Nanobody variants against a Nocardioides metallo-endopeptidase

The target is an ImmA/IrrE family metallo-endopeptidase from Nocardioides, or possibly one domain of it. The site is largely helical, with both acidic and basic side chains alongside hydrophobic ones.

Target sequence: MVDPIHVFRDPRRHRHHPWRVFGTYRDWRLVWTDDLPDGQWGLTSFDERRVYLANGLDEAERRCTIAHETQHIVRGPCAPDRRMREELIIDRKVGRLLAPSIRWIGHALAWHQADHEKAAWELWVDDDTLAVRLSSLTPRERAYLDEQLATITI

Starting nanobody: EVQLVESGGGLVQPGGSLRLSCAASGFDLILYVMSWVRQAPGKGLEWVATIFGIRGRTYYVDSVKGRFTISRDNAKKSLYLQMNSLRAEDTAVYYCARGNYGVSDDSDSGLFDHRGQGTLVTVSS

Predicted complex (target, then binder):
Amino acid sequence: MVDPIHVFRDPRRHRHHPWRVFGTYRDWRLVWTDDLPDGQWGLTSFDERRVYLANGLDEAERRCTIAHETQHIVRGPCAPDRRMREELIIDRKVGRLLAPSIRWIGHALAWHQADHEKAAWELWVDDDTLAVRLSSLTPRERAYLDEQLATITI
Amino acid sequence: EVQLVESGGGLVQPGGSLRLSCAASGFDLILYVMSWVRQAPGKGLEWVATIFGIRGRTYYVDSVKGRFTISRDNAKKSLYLQMNSLRAEDTAVYYCARGNYGVSDDSDSGLFDHRGQGTLVTVSS
């Protein structure tokens, strides 16, 4: 099996370019900060027209976070009582935007013997993004992955 | 089978603290969005807090920010809610709930596919 490293992280092989999409919102600003609430990596402020990103994220984490916060811009502000629904929708969307190919997912998981952290890095996504993607597979995608992973020895 | 069992509720005075626990079984906790929701007497369900995946991103309803902390112990398959500076309006039955990834703008399937029996928290003088 050919090592997939760098193949799936090549920007030219992806259809969605989160930094480019964010860049189209010219009246929005990116602010890097240490001051986000517990465990949050990003924040979209409609009042300020700012996206805040946590310092210290790795490349895939930054890529997923900007994609997520940009989806808040795309979808517009939401009522506070719909916030969790909005987050679930956006997380599912980001997983499909950034890791769309079930064949790539199957290859990365098989190569790394189902180590989710290594597979996520290979696919150029963070751990949470891959987890959401794997928990929201279509029946066809699930059947494909089951077949690909059946060859992995314990 | 998926099971969620809440505990740790009780009677507490305003300004006090409680720690709620949720024992999870029948699924890989690390792969799911987990939430606490509550239902005050005579009211509908209110979302309180959510924690995502391995990295532990958290979200809170505004009324509890700075007072409540959601956390998770994947080895013990347990979800927690640390509640500080409790107020009378926090009185409710608190439920641990698993996120429904099928949620969309036009779906009525709800935000959760499983929840526990709940644990009662009463904040009263």

Numbering is sequential along each chain and follows no antibody scheme. All structures and outcomes here are computed predictions, untested by experiment. Each mutant is built on, and compared with, the best design so far, called the working design.

In CDR2, F52 lies against target D91, and T58 hydrogen-bonds to the backbone of target D38. Say we engineer in F52H/T58Q: gain, loss or no real change in binding?

Prediction: No real change, so the working design stays. H52 adds a hydrogen bond to D91, but binder R57 loses its salt bridge there, and Q58 only grazes the target. These changes may cancel out.

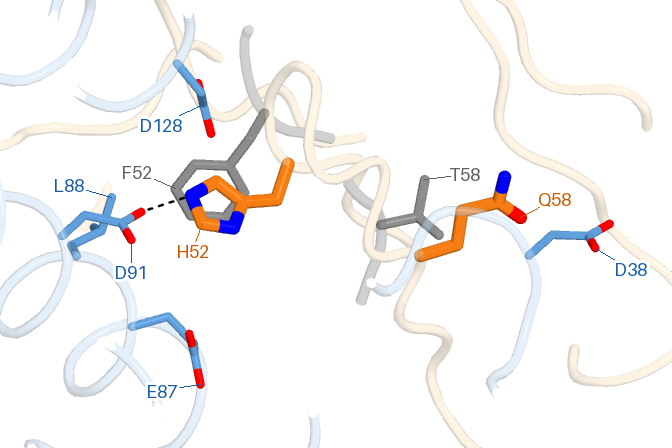
F52H/T58Q near target D38 and D91, with old side chains gray, new ones orange and target residues blue. Here and below, any dashes link polar atoms that lie close in one sampled model; the text counts only contacts that most of the models share.

I54 in CDR2 touches target D127 and makes a backbone hydrogen bond to D128, while G102 in CDR3 grazes target R92. Can I54V/G102N out-bind the working design?

Prediction: Yes, it can, and both replacements are kept. Their own contacts are unchanged, but binder R55 moves a salt bridge from target E61 to D128, and binder Y32 meets target S135. This mutant alone cannot show which replacement helps.

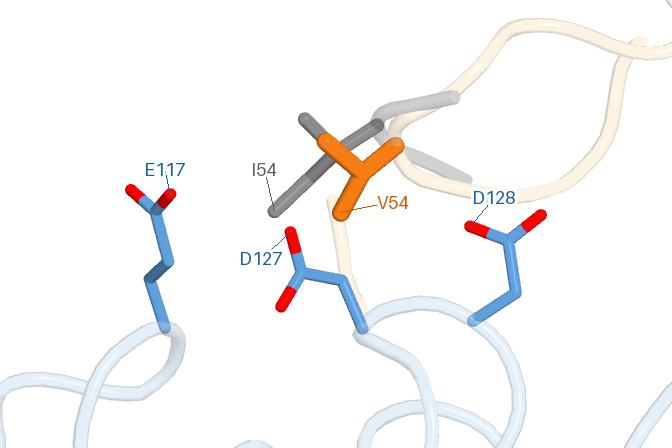
I54V beside target D127 and D128.

In CDR3, D105 forms a salt bridge with target R75 but sits near the like-charged E86, and F112 now has no stable contact. Is D105E/F112I a poorer binder?

Prediction: No, it is a better binder and becomes the working design. E105 keeps R75, pairs with target K93, rests against I89 and makes a backbone hydrogen bond to R82. Binder N102 also meets target S136. Glutamate's longer reach is a plausible cause, although I112, still without a stable contact, may contribute.

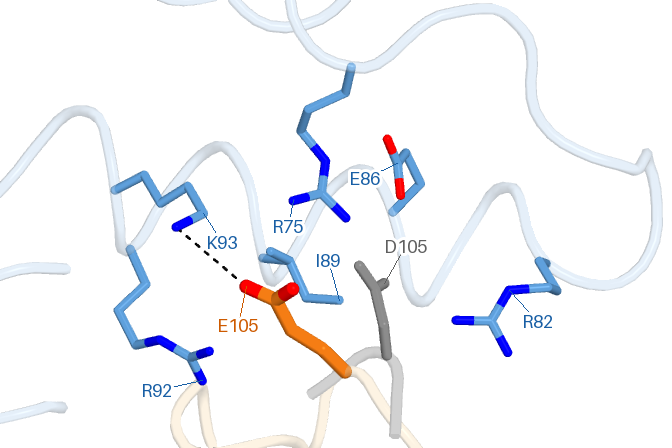
D105E among target R75, R82, E86, I89 and K93.

CDR3 holds target R85 through a backbone hydrogen bond from S104 and a salt bridge from D108. Would S104A/D108I bind better or worse?

Prediction: Far worse. The mutant cannot be placed reliably on the target, so its contacts are unknown. Isoleucine cannot balance arginine's charge, which may explain the loss, but the alanine could share responsibility.

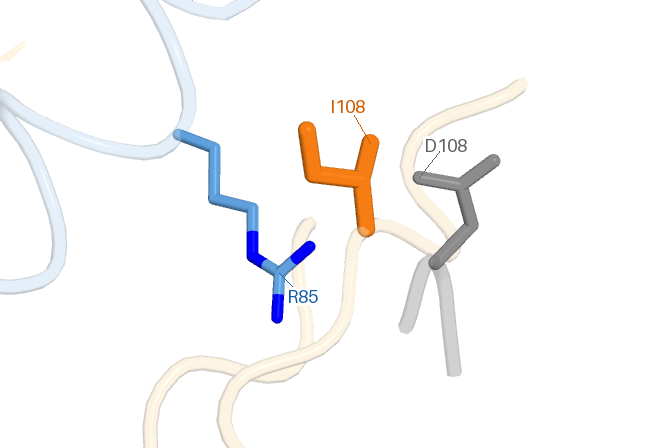
D108I with target R85.

L31 in CDR1 touches target A131 and makes a backbone hydrogen bond to S135. V103 in CDR3 covers target L88 and I89, with a backbone hydrogen bond to R92. If the budget covers only mutants that improve binding, does L31I/V103Q qualify?

Prediction: It doesn't; binding drops sharply. I31 keeps A131 but loses the S135 bond, and Q103 merely brushes R92. Polar glutamine probably suits the hydrophobic patch poorly, and isoleucine's branching may disturb CDR1.

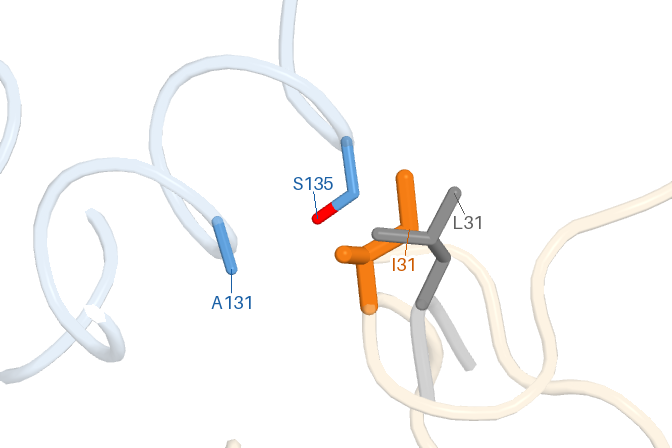
L31I beside target A131 and S135.

F52 in CDR2 now rests on target L88. Is F52V a stronger binder?

Prediction: Yes, stronger, and it is carried forward. V52 scarcely reaches L88, so the contacts do not explain the gain. A smaller side chain may let neighbouring residues settle more comfortably.

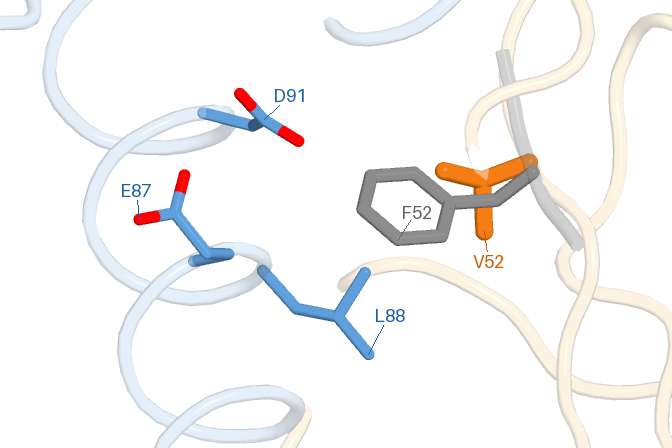
F52V near target E87, L88 and D91.

In CDR2, T50 touches target M84, and V54 lies against target D127 and D128. Say we introduce T50Y/V54R: gain, loss or no real change?

Prediction: A large loss. Y50 adds contact with target E87, but R54 forms no salt bridge with either aspartate and stops packing against D128. Binder L31 loses target A131, and binder Y59 loses M84. The added bulk may displace these neighbours.

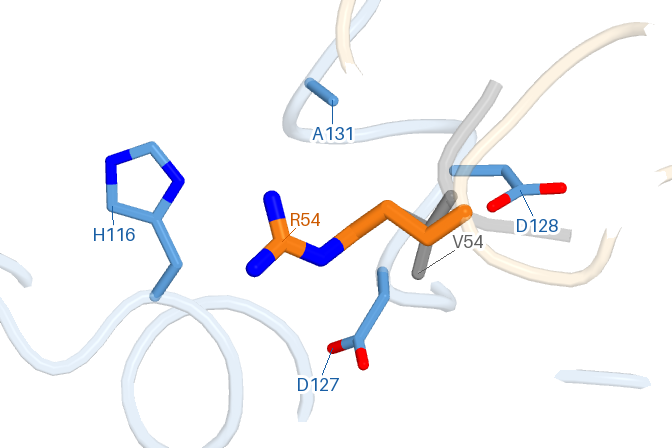
V54R near target D127, D128 and A131.

Binder V103 covers target L88 and I89, while its neighbour S104 makes a backbone hydrogen bond to target R85. Can V103E/S104W out-bind the working design?

Prediction: No, it falls short. E103 finds no lasting partner, W104 only skims R85 and I89, and binder E105 trades target R75 for R92. Both charge at a hydrophobic patch and extra bulk could unsettle the loop.

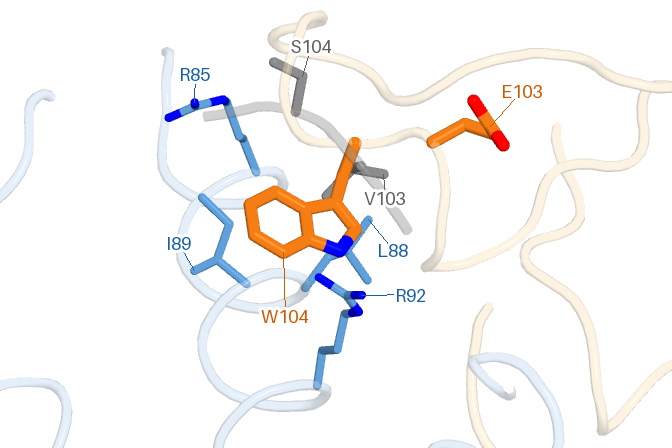
V103E/S104W with target R85, L88, I89 and R92.

S107 in CDR3 also makes a backbone hydrogen bond to target R85. Is S107E a poorer binder?

Prediction: Yes, a poorer binder. E107 keeps that bond but gains no salt bridge, so the contacts offer no clear cause. An unpaired charge at the interface may be costly.

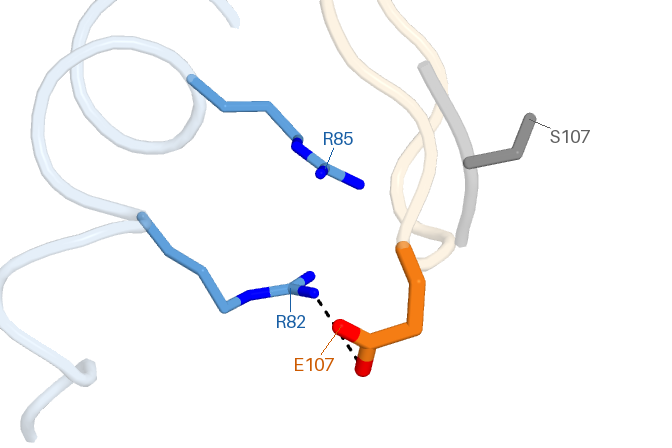
S107E near target R82 and R85, with the old binder laid onto the new pose.

Binder T50 touches target M84, and binder N102 touches target S136. Would T50Y/N102S bind better or worse?

Prediction: Much worse. Y50 contacts M84 and L88, S102 loses its hold, and the binder shifts, with its L31 leaving target A131 and S135. Both mutants containing Y50 fare badly, suggesting crowding, though neither isolates it.

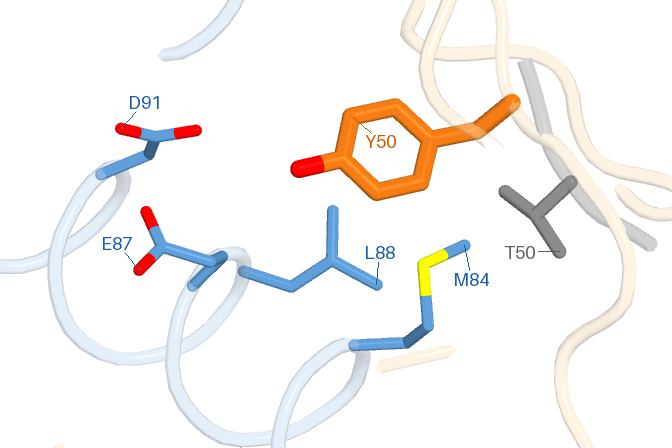
T50Y near target M84, E87 and L88.

Binder N102, which rests against target S136, began as glycine. On a budget reserved for improved binding, does N102G qualify?

Prediction: It doesn't; binding falls steeply. G102 makes a backbone hydrogen bond to target R92, but binder L31 and Y101 lose contacts with target S135, and binder V103 leaves target L88. Asparagine seems to support the surrounding interface, and so probably contributes to the I54V/G102N result.

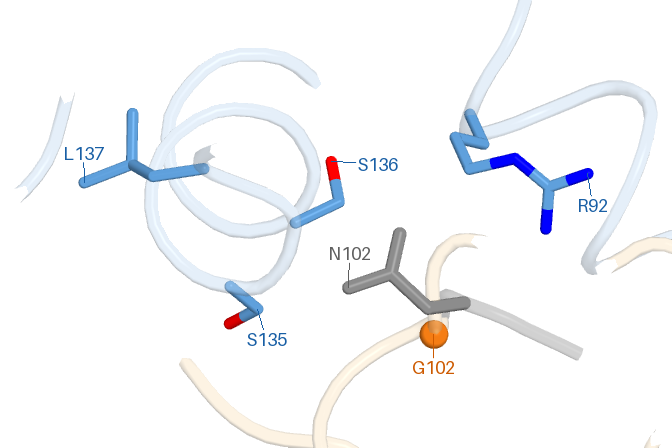
N102G beside target R92, S135 and S136.

N102V puts a branched hydrophobic side chain at that same contact with target S136. Is this mutant a stronger binder?

Prediction: No, it is weaker. V102 still touches S136, which may be why it costs less than glycine. Asparagine's polarity or backbone preferences may matter beyond that contact.

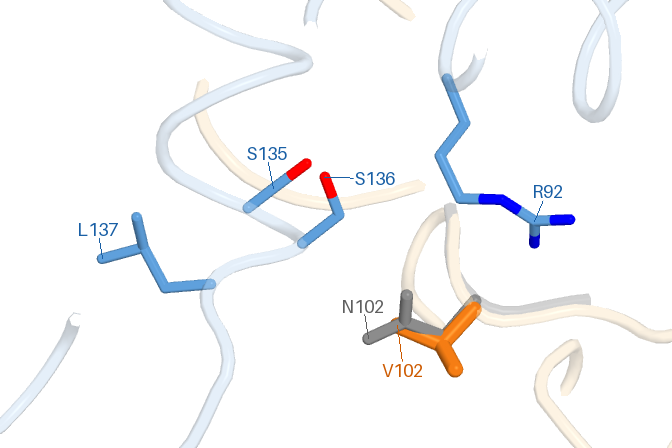
N102V beside target R92, S135 and S136.

Y32 in CDR1 only brushes target S135, and L111 in CDR3 has no persistent contact. Say we make Y32F/L111E: gain, loss or no real change?

Prediction: A large loss. Neither new residue holds the target, and binder E105 slips off target I89. The contacts explain little of so large a drop, which may reflect altered loop shape.

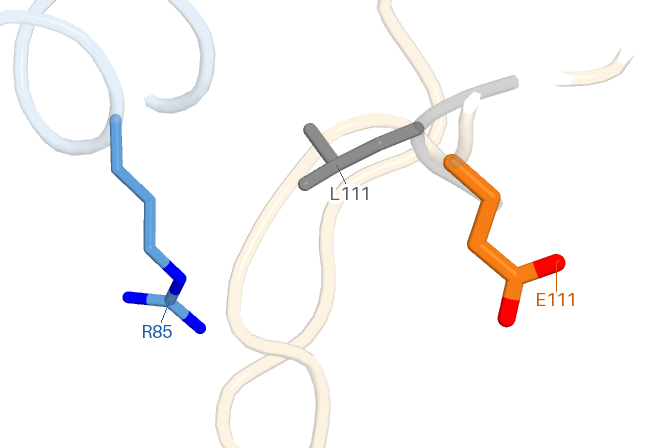
L111E with target R85.

In CDR2, G53 grazes target D128, while V54 touches D127 and D128 and makes a backbone hydrogen bond to the latter. Can G53L/V54F out-bind the working design?

Prediction: No, it falls far short. L53 reaches target A131 and V132, and F54 meets D91, D128 and V132. However, the backbone bond disappears, as do binder R55's packing and R57's salt bridge with D128. New packing apparently cannot repay the disruption around that aspartate.

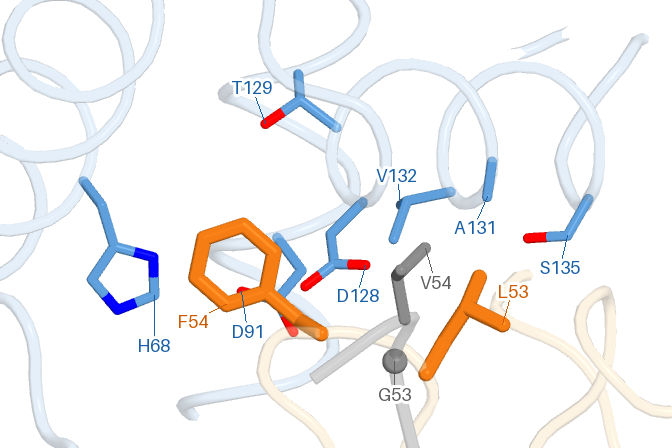
G53L/V54F near target D91, D128, A131 and V132, with the old binder laid onto the new pose.

Y59 in CDR2 lies against target M84 and E87. Y101 in CDR3 spans target L88, D91, V132 and S135, with a backbone hydrogen bond to R92. Is Y59W/Y101V a poorer binder?

Prediction: Yes, a poorer binder. W59 keeps the same partners, whereas V101 touches only target V132 and S136. Losing the broad ring at 101 is the likelier cause, though the replacements are not separated.

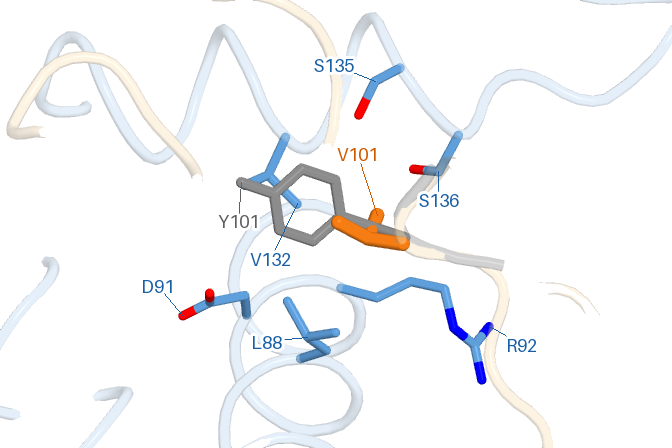
Y101V among target L88, D91, V132, S135 and S136.

Binder V52 scarcely reaches target L88, and binder D108 forms a salt bridge with target R85. Would V52I/D108Y bind better or worse?

Prediction: Worse. I52 packs against L88, but Y108 gives up the salt bridge and only skims target D81 and M84. Binder S107 also loses its bond to R85. Both mutants lacking D108 decline, suggesting that its charge matters, although each carries another replacement.

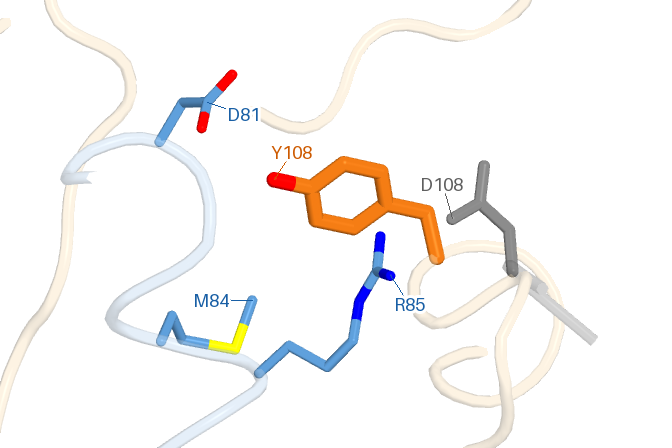
D108Y near target D81, M84 and R85.

The best design overall carries F52V/I54V/G102N/D105E/F112I. It is predicted to bind far better than the start, with a confidently modelled interface.

Final sequence: EVQLVESGGGLVQPGGSLRLSCAASGFDLILYVMSWVRQAPGKGLEWVATIVGVRGRTYYVDSVKGRFTISRDNAKKSLYLQMNSLRAEDTAVYYCARGNYNVSEDSDSGLIDHRGQGTLVTVSS

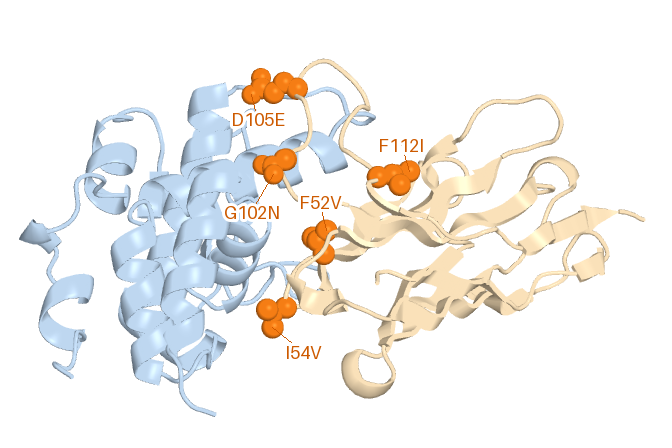
The final complex, with the target pale blue, the binder pale orange and side chains that differ from the start as orange spheres.

What does this target want from a binder? The predictions favor a CDR3 with a broad aromatic at 101, a compact hydrophobic residue at 103 over target L88 and I89, and asparagine at 102 beside target S136. They favor acids where these can pair, with binder E105 facing target R75 and binder D108 facing target R85. In CDR2, they favor modest side chains at 50 and 52 to 54, leaving R55 and R57 to engage target D128. Binder L31 holds target A131 and S135, while binder W47, T50 and Y59 cover target M84.

The preferences for V52, N102 and serine over glutamate at 107 rest on single replacements; the others are inferred from pairs or modelled contacts. With that caution, the predictions argue against crowding CDR2, making position 103 polar, removing the charge at 108, or assuming that residues with little target contact are free to change.